Reading mutations in a nanobody against a Sinorhizobium protein

The target is an uncharacterized protein encoded in the cobS 5' region of Sinorhizobium sp., and the sequence here may be one domain of it. The site of interest spans two helical stretches and a loop.

Target sequence: MSLTETIEKKLIEAFHPERLEVINESHQHTGHQPGFDGTGESHMRVRIVSSAFAGMSRVARHRAINDLLKPELDAGLHALAVEPAAPGEPTRW

The binder is a 115-residue nanobody that starts as: QLQLVESGGGLVQAGGSMRLSCAASRNIFHIYMGWHRQAPGKQRELVAKILFGYPDYADSVKGRFTISRDNTKNTVYLQMNSLKVEDTAVYYCAAYDYFDDDTYWGQGTQVTVSS

Predicted starting complex, target first:
Amino acid sequence: MSLTETIEKKLIEAFHPERLEVINESHQHTGHQPGFDGTGESHMRVRIVSSAFAGMSRVARHRAINDLLKPELDAGLHALAVEPAAPGEPTRW
Amino acid sequence: QLQLVESGGGLVQAGGSMRLSCAASRNIFHIYMGWHRQAPGKQRELVAKILFGYPDYADSVKGRFTISRDNTKNTVYLQMNSLKVEDTAVYYCAAYDYFDDDTYWGQGTQVTVSS
């Protein structure tokens, strides 16, 4: 299972999001660092809308997602950009 | 506020099994739950933690202990198998609440493993 698929599965199981995009941005950094499984999956962007974030501060949302994905970050995911929102909150995406 | 009540501790022979429970006073779905232990004369140490059904374990208990949770009962469990005398400690339930950035502790339950 690819890193992208792993992250998608964990986010769906944890947050049951109404919208989820996991975007591989590694092509901008390829050739220098191996990804999670030795592929080009070293830089990821997560866009997620979930009712689970209602009432959480922005900092708390980032902490929860980073805590969930800590094994992936420890295994070589170099960059994770997270854009979390609750339903009804404005997003740039 | 979050209240935590541990149960299930007691005396067990080495090689035996025991299950601890931690009942929370409210929903734990978005709460980082864990178990710590403190042996006599030692510092309290993390044993296991679980977030959204994803567990993590201290090396000393990996393969022997299993943390799990039941969100419908607001309860976290620690299944302890192949117990050793070195597992003797007071076991504390812990909860980190992302909403208030605070850690809550139970009163502890004694586990005594006899040889």
């Amino acid at each position: 299972m690819s890193l992208t698929e792993t992250i998608e599965k964990k986010l769906i199981e944890a947050f049951h999001p109404e919208r989820l995009e996991v975007i591989n941005e590694s092509h901008q950094h390829t050739g220098h660092q191996p990804g999670f499984d030795g592929t080009g999956e070293s830089h990821m962007r997560v866009r997620i809308v979930s009712s689970a974030f209602a009432g959480m501060s922005r900092v708390a949302r980032h902490r929860a997602i980073n805590d969930l994905l800590k094994p992936e970050l420890d295994a070589g995911l170099h960059a994770l950009a997270v854009e979390p929102a609750a339903p009804g909150e404005p997003t740039r995406w | 506020q979050l209240q935590l009540v541990e149960s299930g501790g007691g005396l067990v022979q080495a090689g035996g099994s025991m299950r601890l429970s931690c009942a929370a006073s409210r929903n734990i779905f978005h709460i980082y739950m864990g178990w710590h232990r403190q042996a006599p004369g030692k510092q309290r140490e993390l044993v296991a933690k679980i977030l959204f059904g994803y567990p993590d374990y201290a090396d000393s208990v990996k393969g022997r202990f299993t943390i799990s949770r039941d969100n419908t009962k607001n309860t976290v469990y620690l299944q302890m198998n192949s117990l050793k005398v070195e597992d003797t400690a007071v076991y504390y339930c812990a909860a980190y609440d992302y909403f208030d950035d605070d850690t809550y502790w139970g009163q502890g339950t004694q586990v005594t493993v006899s040889s």

Every structure and outcome here comes from computer prediction, with nothing measured at the bench. Numbering runs sequentially along each chain, without an antibody scheme, and CDR1, CDR2 and CDR3 are the nanobody's binding loops. Residues belong to the binder unless assigned to the target. Each candidate is made from, and compared with, the best design so far, called the incumbent.

Problem. Would F52W+Y54Q, both in CDR2, strengthen the binder's predicted grip on the target?

Solution. No, it stays just as poor. The starting design has no reliable placement on the target, and enlarging one ring while trading another for an amide supplies none.

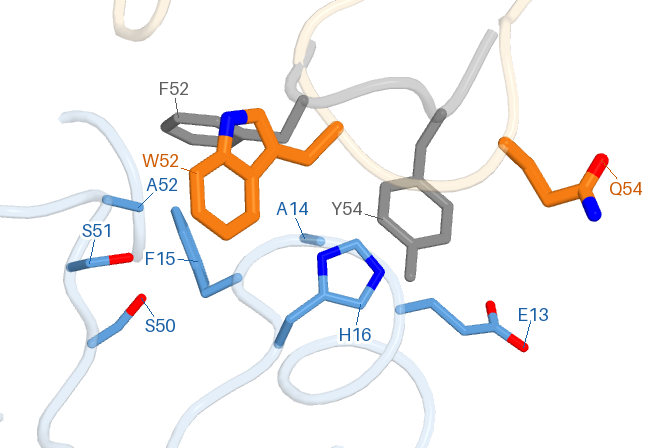
F52W+Y54Q near target Glu13 to His16 and Ser50 to Ala52, with the old binder laid onto the new pose, old side chains gray, new ones orange and target residues blue. These views use one predicted model apiece and draw its polar contacts as dashes; the text follows the consensus of the predictions, so the two can differ.

Problem. Would the F29L+Y98W variant be predicted to bind less well than the incumbent?

Solution. No, about equally poorly. With leucine in CDR1 and a larger ring in CDR3, the placement remains uncertain, leaving no contacts to interpret.

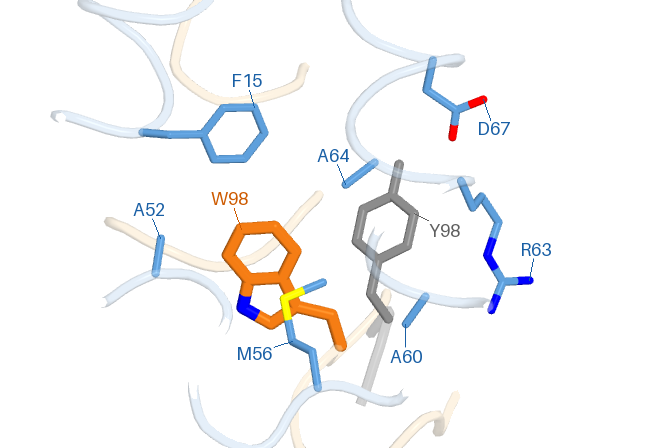
Y98W with target Phe15, Met56, Arg63 and Asp67.

Problem. What is the expected effect of F52S on binding?

Solution. No effect is expected. A small polar side chain in place of this CDR2 ring leaves the docking unresolved, and the start remains the incumbent.

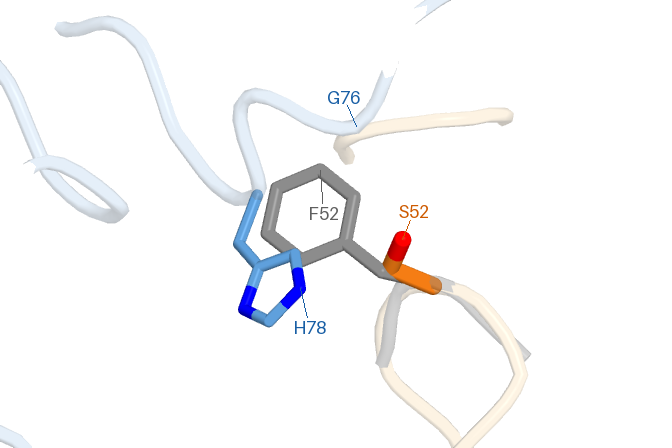
F52S near target Gly76 and His78, with the old binder overlaid.

Problem. Would M33V+F99E strengthen the modelled grip?

Solution. Yes, greatly, and this candidate becomes the incumbent. The binder now takes a definite position. In CDR3, Glu99 hydrogen-bonds to the side chain and backbone of target Ser57, rests against target Ala60, and bonds through its own backbone to target Arg63. A carboxylate can accept hydrogen bonds that phenylalanine's ring cannot. Val33 in CDR1 makes no consistent target contact but might shape the loop, so the credit cannot be divided.

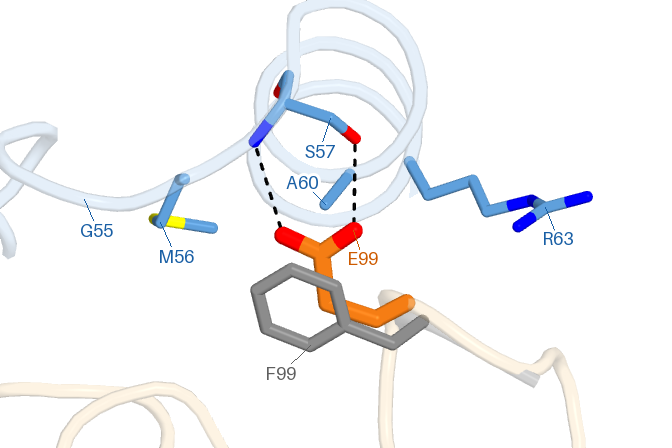
F99E with target Ser57, Ala60 and Arg63, with the old binder overlaid.

Problem. Would Y54E+Y98W be predicted to bind less well than this incumbent?

Solution. Yes, far less well, and the placement becomes uncertain. In the incumbent, Tyr54 lies against target Lys10, Glu13, Ala14 and Leu68. Tyr98 covers target Ala60, Arg63, Ala64 and Asp67, hydrogen-bonding to that aspartate. Glu54 may be repelled by target Glu13, while tryptophan lacks tyrosine's hydroxyl and may fit poorly.

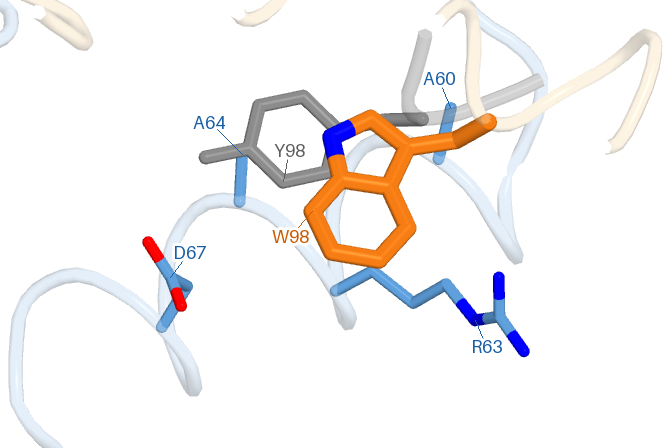
Y98W beside target Ala60, Arg63, Ala64 and Asp67.

Problem. What should we expect F52Y+Y96E to do to binding?

Solution. It is expected to diminish binding sharply, with no dependable docking left. Phe52 occupies a nonpolar patch formed by target Phe15, Ala52, Met56 and Ala64, where an added hydroxyl may be costly to bury. Tyr96 in CDR3 only grazes target Arg63, though replacing it could disturb the loop.

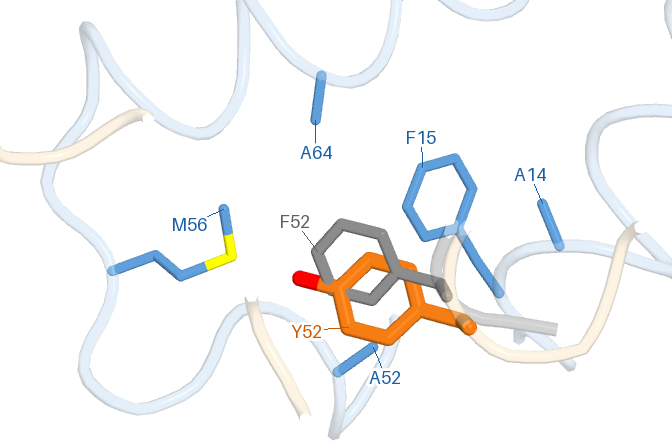
F52Y among target Ala14, Phe15, Ala52, Met56 and Ala64.

Problem. Would F52V+E99F tighten the predicted grip?

Solution. No, it weakens it severely, and the binder has no settled position. Valine offers the nonpolar patch less surface, and Phe99 cannot reproduce glutamate's hydrogen bonds to target Ser57. Either loss could contribute.

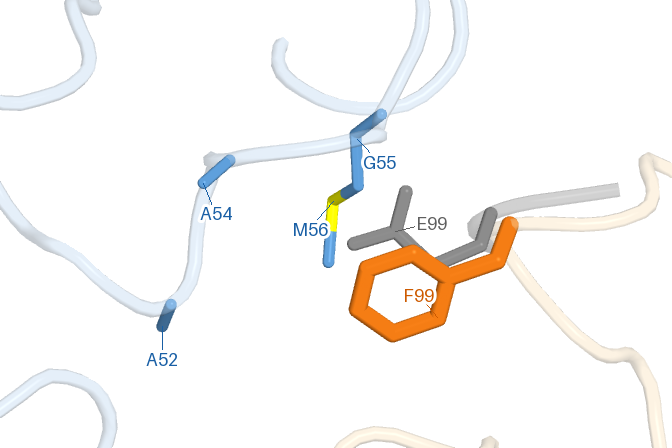
E99F near target Ala52, Ala54, Gly55 and Met56, with the old binder overlaid.

Problem. Would F29Y+F52W bind less well than the incumbent in the model?

Solution. Yes, much less well, with no trustworthy placement. Phe29 touches target Ala52, at the edge of the patch that holds Phe52. Both replacements are aromatic but add bulk and a polar group, which suggests that keeping a ring is not sufficient for at least one of these positions.

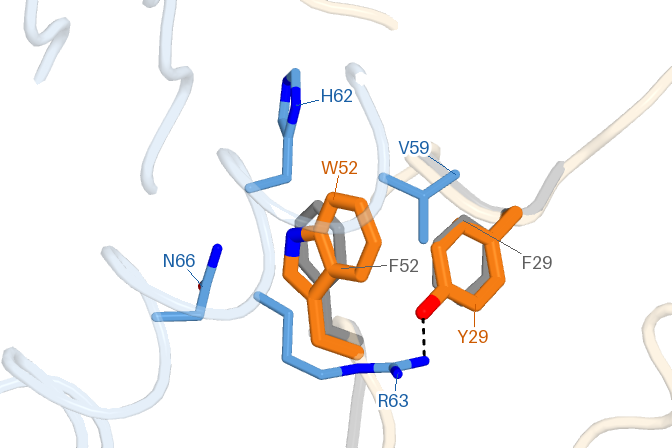
F29Y+F52W with target Val59, His62, Arg63 and Asn66, with the old binder overlaid.

Problem. What is the expected effect of G53Y, in CDR2?

Solution. It is expected to enhance binding, and it is carried forward. Gly53 makes a backbone-to-backbone hydrogen bond with target Ala14. Tyr53 keeps that bond and lays its ring against target Ala14 and His16. The added surface plausibly outweighs a lost contact between binder His30 and target Gly55.

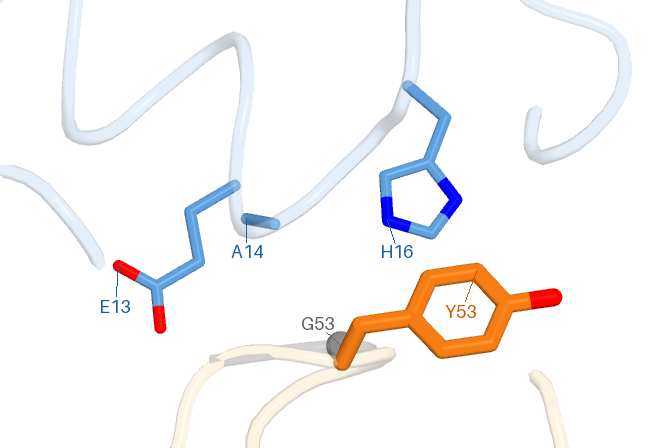
G53Y beside target Glu13, Ala14 and His16.

Problem. Would Y54T+Y98R strengthen the computed grip?

Solution. No, it weakens it greatly, and the docking becomes unreliable. Threonine is probably too short to span the helical surface beneath Tyr54. Arginine might seem a good partner for target Asp67, but it gives up the Tyr98 ring and could bring positive charge close to target Arg63.

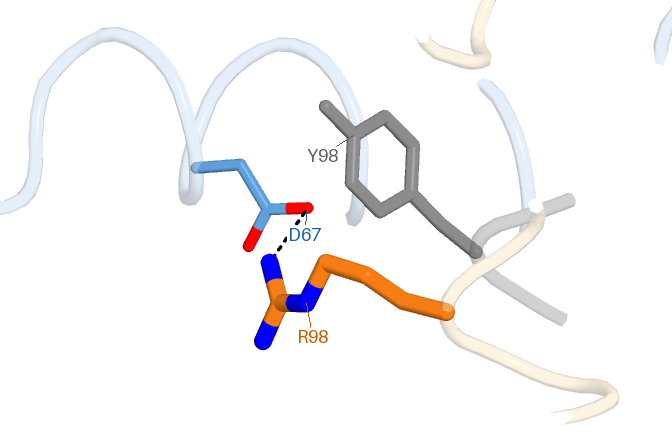
Y98R near target Asp67, with the old binder overlaid.

Problem. Would H30E+Y98W be expected to bind less well than the incumbent?

Solution. Yes, far less well, with no clear binding position. His30 in CDR1 hydrogen-bonds to the backbone of target Ala52 and Ala54 and leans on target Met56. Glutamate cannot donate hydrogen bonds as histidine can, which may matter here. Trp98 again accompanies a large loss, but its own share is unknown.

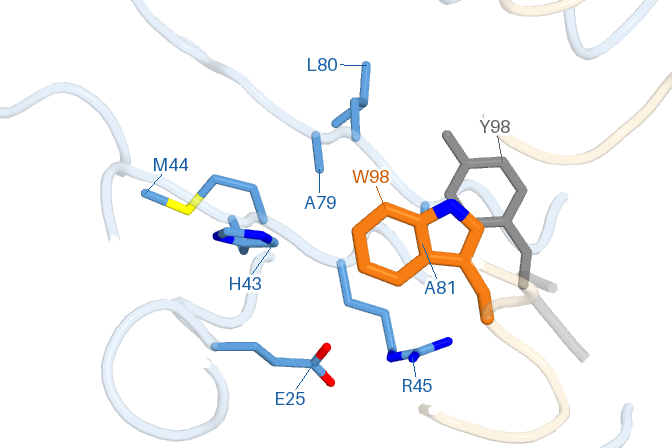
Y98W with target Glu25, His43 to Arg45 and Ala79 to Ala81, with the old binder overlaid.

Problem. How is F29Y+F52V expected to affect binding?

Solution. It is expected to diminish binding greatly. Tyr29 still touches target Ala52. Val52 keeps target Phe15 and picks up target Ala14, but no longer reaches target Ala52 or Met56. Neighbouring Leu51 also loses target Phe15 and Asp67, suggesting a broader loosening of CDR2.

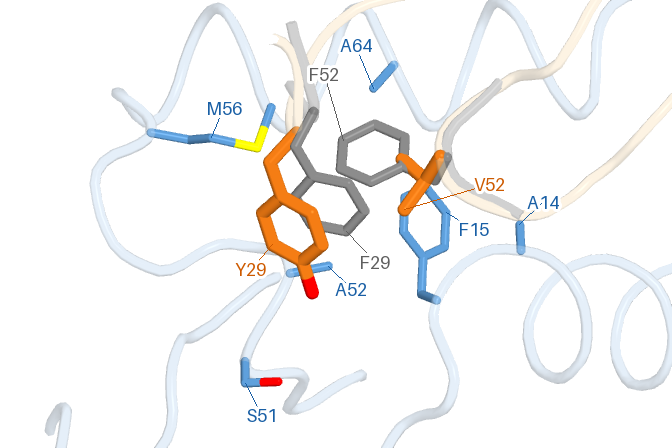
F29Y+F52V among target Ala14, Phe15, Ala52 and Met56.

Problem. Would F52K+E99D improve the predicted grip?

Solution. No, it weakens it drastically, leaving no credible placement. Lysine would bring a charge into the nonpolar patch. Aspartate keeps the charge of Glu99 but is one carbon shorter, so it may reach target Ser57 less easily.

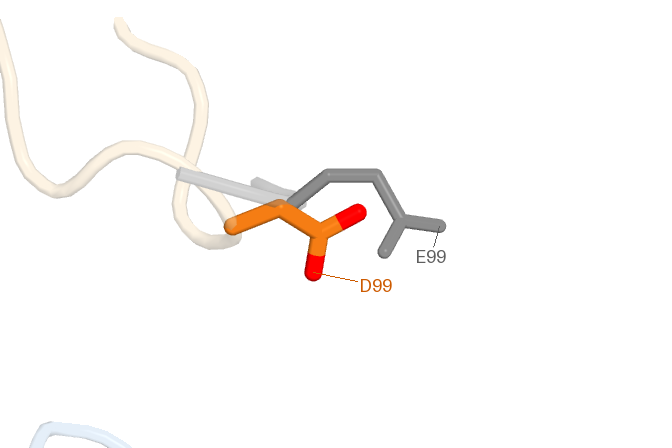
E99D with the old binder overlaid and no target residue near enough to draw.

Problem. Would F52V alone be predicted to bind less well than the incumbent?

Solution. Yes, less well. Val52 touches target Ala14, Phe15 and Ala52 but misses target Met56. His30 loses its hydrogen bonds to the target loop, and Leu51 parts from target Phe15, so the Phe52 ring appears to seat its neighbours too. The loss is milder than with F29Y+F52V, implying that Tyr29 adds a cost in that pair.

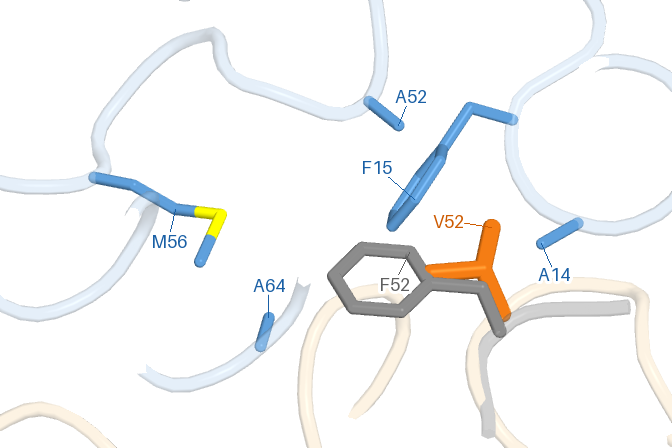
F52V with target Ala14, Phe15, Ala52, Met56 and Ala64.

Problem. What is the expected effect of Y32S+Y53G on binding?

Solution. It is expected to enhance binding, and this candidate takes over as incumbent. Gly53 gives up the ring's contacts but keeps the backbone bond to target Ala14. Position 32 in CDR1 only brushes target Asp67 before and after, yet Lys49 in CDR2 gains a salt bridge to that aspartate, perhaps because serine leaves room. This candidate differs from the earlier M33V+F99E incumbent only by Y32S, which supports crediting the serine. It does not show that glycine beats tyrosine at 53.

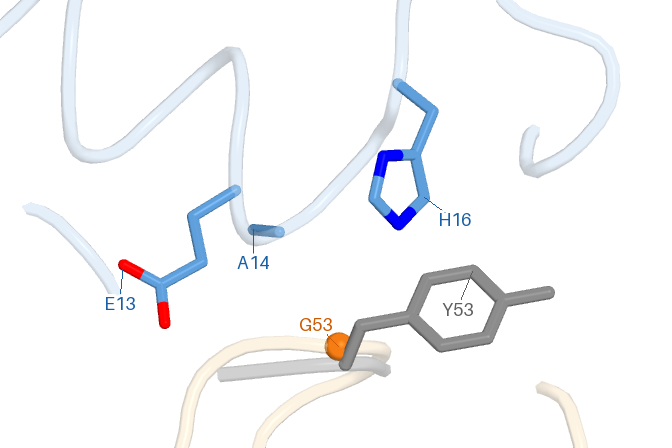
Y53G beside target Glu13, Ala14 and His16.

Problem. Would Y98F+E99D strengthen the modelled grip?

Solution. No, it weakens it greatly, although both mutations are conservative. Phe98 covers the same surface but lacks the hydroxyl to bond with target Asp67. Asp99 still bonds to the side chain of target Ser57 but loses its backbone and target Ala60. The salt bridge from Asp101 to target Arg63 also goes, as do the contacts of Phe29 with target Ala52 and Leu51 with target Asp67. A new hydrogen bond from Ser32 to that aspartate apparently cannot compensate.

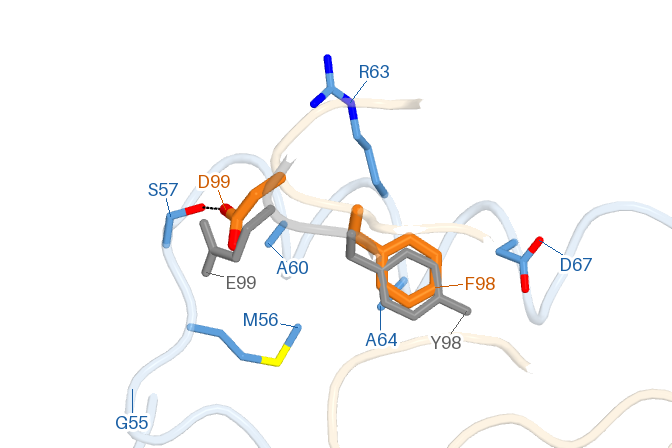
Y98F+E99D with target Ser57, Ala60, Arg63 and Asp67.

Problem. Would F52V+Y54F be predicted to bind less well than the incumbent?

Solution. Yes, far less well. Val52 retains only target Phe15, and Phe54 loses target Ala14. Phe29 separates from target Ala52, and Leu51 from target Asp67 and Leu68. The drop exceeds that of F52V alone, hinting that the Tyr54 hydroxyl matters, though the incumbent has changed between those comparisons.

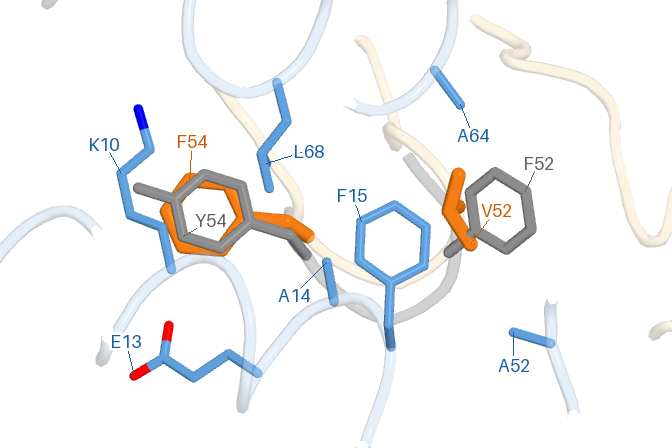
F52V+Y54F among target Lys10, Glu13, Ala14, Phe15 and Leu68.

Problem. What should we expect G53Q+Y98F to do to binding?

Solution. It is expected to diminish binding, so the incumbent stays. Gln53 hydrogen-bonds to target His16, but the backbone bond to target Ala14 disappears, and Phe98 again lacks the bond to target Asp67. Ser32, Lys49 and Tyr96 gain contacts with that aspartate while Leu51 loses it. Phe29 and Phe52 part from target Ala52 and Met56, respectively. The new contacts seem to be worth less than those surrendered.

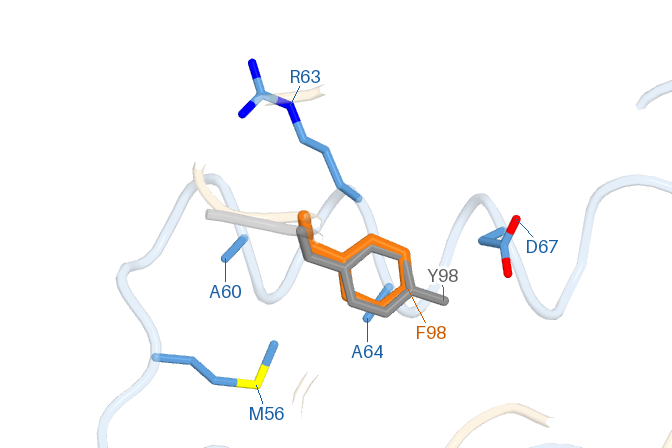
Y98F beside target Met56, Ala60, Arg63, Ala64 and Asp67.

The best design overall is the start plus Y32S+M33V+F99E, with a confidently modelled interface and far better predicted binding than the start.

Final sequence: QLQLVESGGGLVQAGGSMRLSCAASRNIFHISVGWHRQAPGKQRELVAKILFGYPDYADSVKGRFTISRDNTKNTVYLQMNSLKVEDTAVYYCAAYDYEDDDTYWGQGTQVTVSS

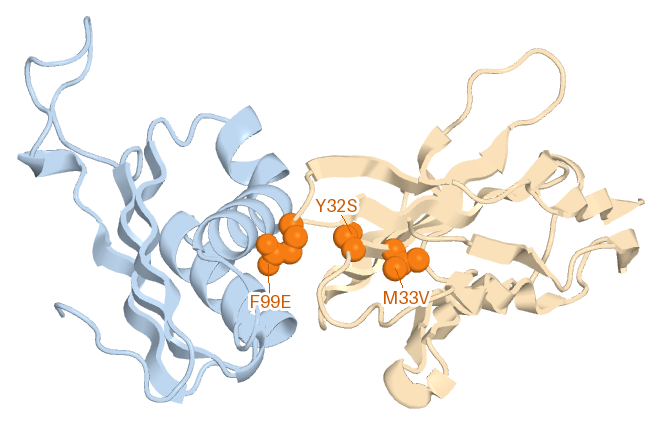
The final complex, with the target pale blue, the binder pale orange and the side chains changed by Y32S+M33V+F99E as orange spheres.

The predictions favor a binder that covers this target's nonpolar patch and meets the polar groups around it. Phenylalanine at 52 fits target Phe15, Ala52 and Met56, flanked by Leu51 and Phe29. Tyrosines at 54 and 98 lie along the helices, with Tyr98 hydrogen-bonding to target Asp67. Glutamate at 99 reaches target Ser57, and His30 holds the backbone of the target loop. Lys49 and Asp101 pair with target Asp67 and Arg63, respectively, the former apparently helped by a small residue at 32. Position 53 accepts glycine or tyrosine, both of which keep the backbone bond to target Ala14.

The predictions argue against shrinking Phe52. With less certainty, because the mutations come in pairs, they also disfavor extra bulk, polarity or charge at 52, tyrosine at 29, glutamate at 30 or 96, replacing Tyr54 or Tyr98, and a shorter or nonpolar side chain at 99.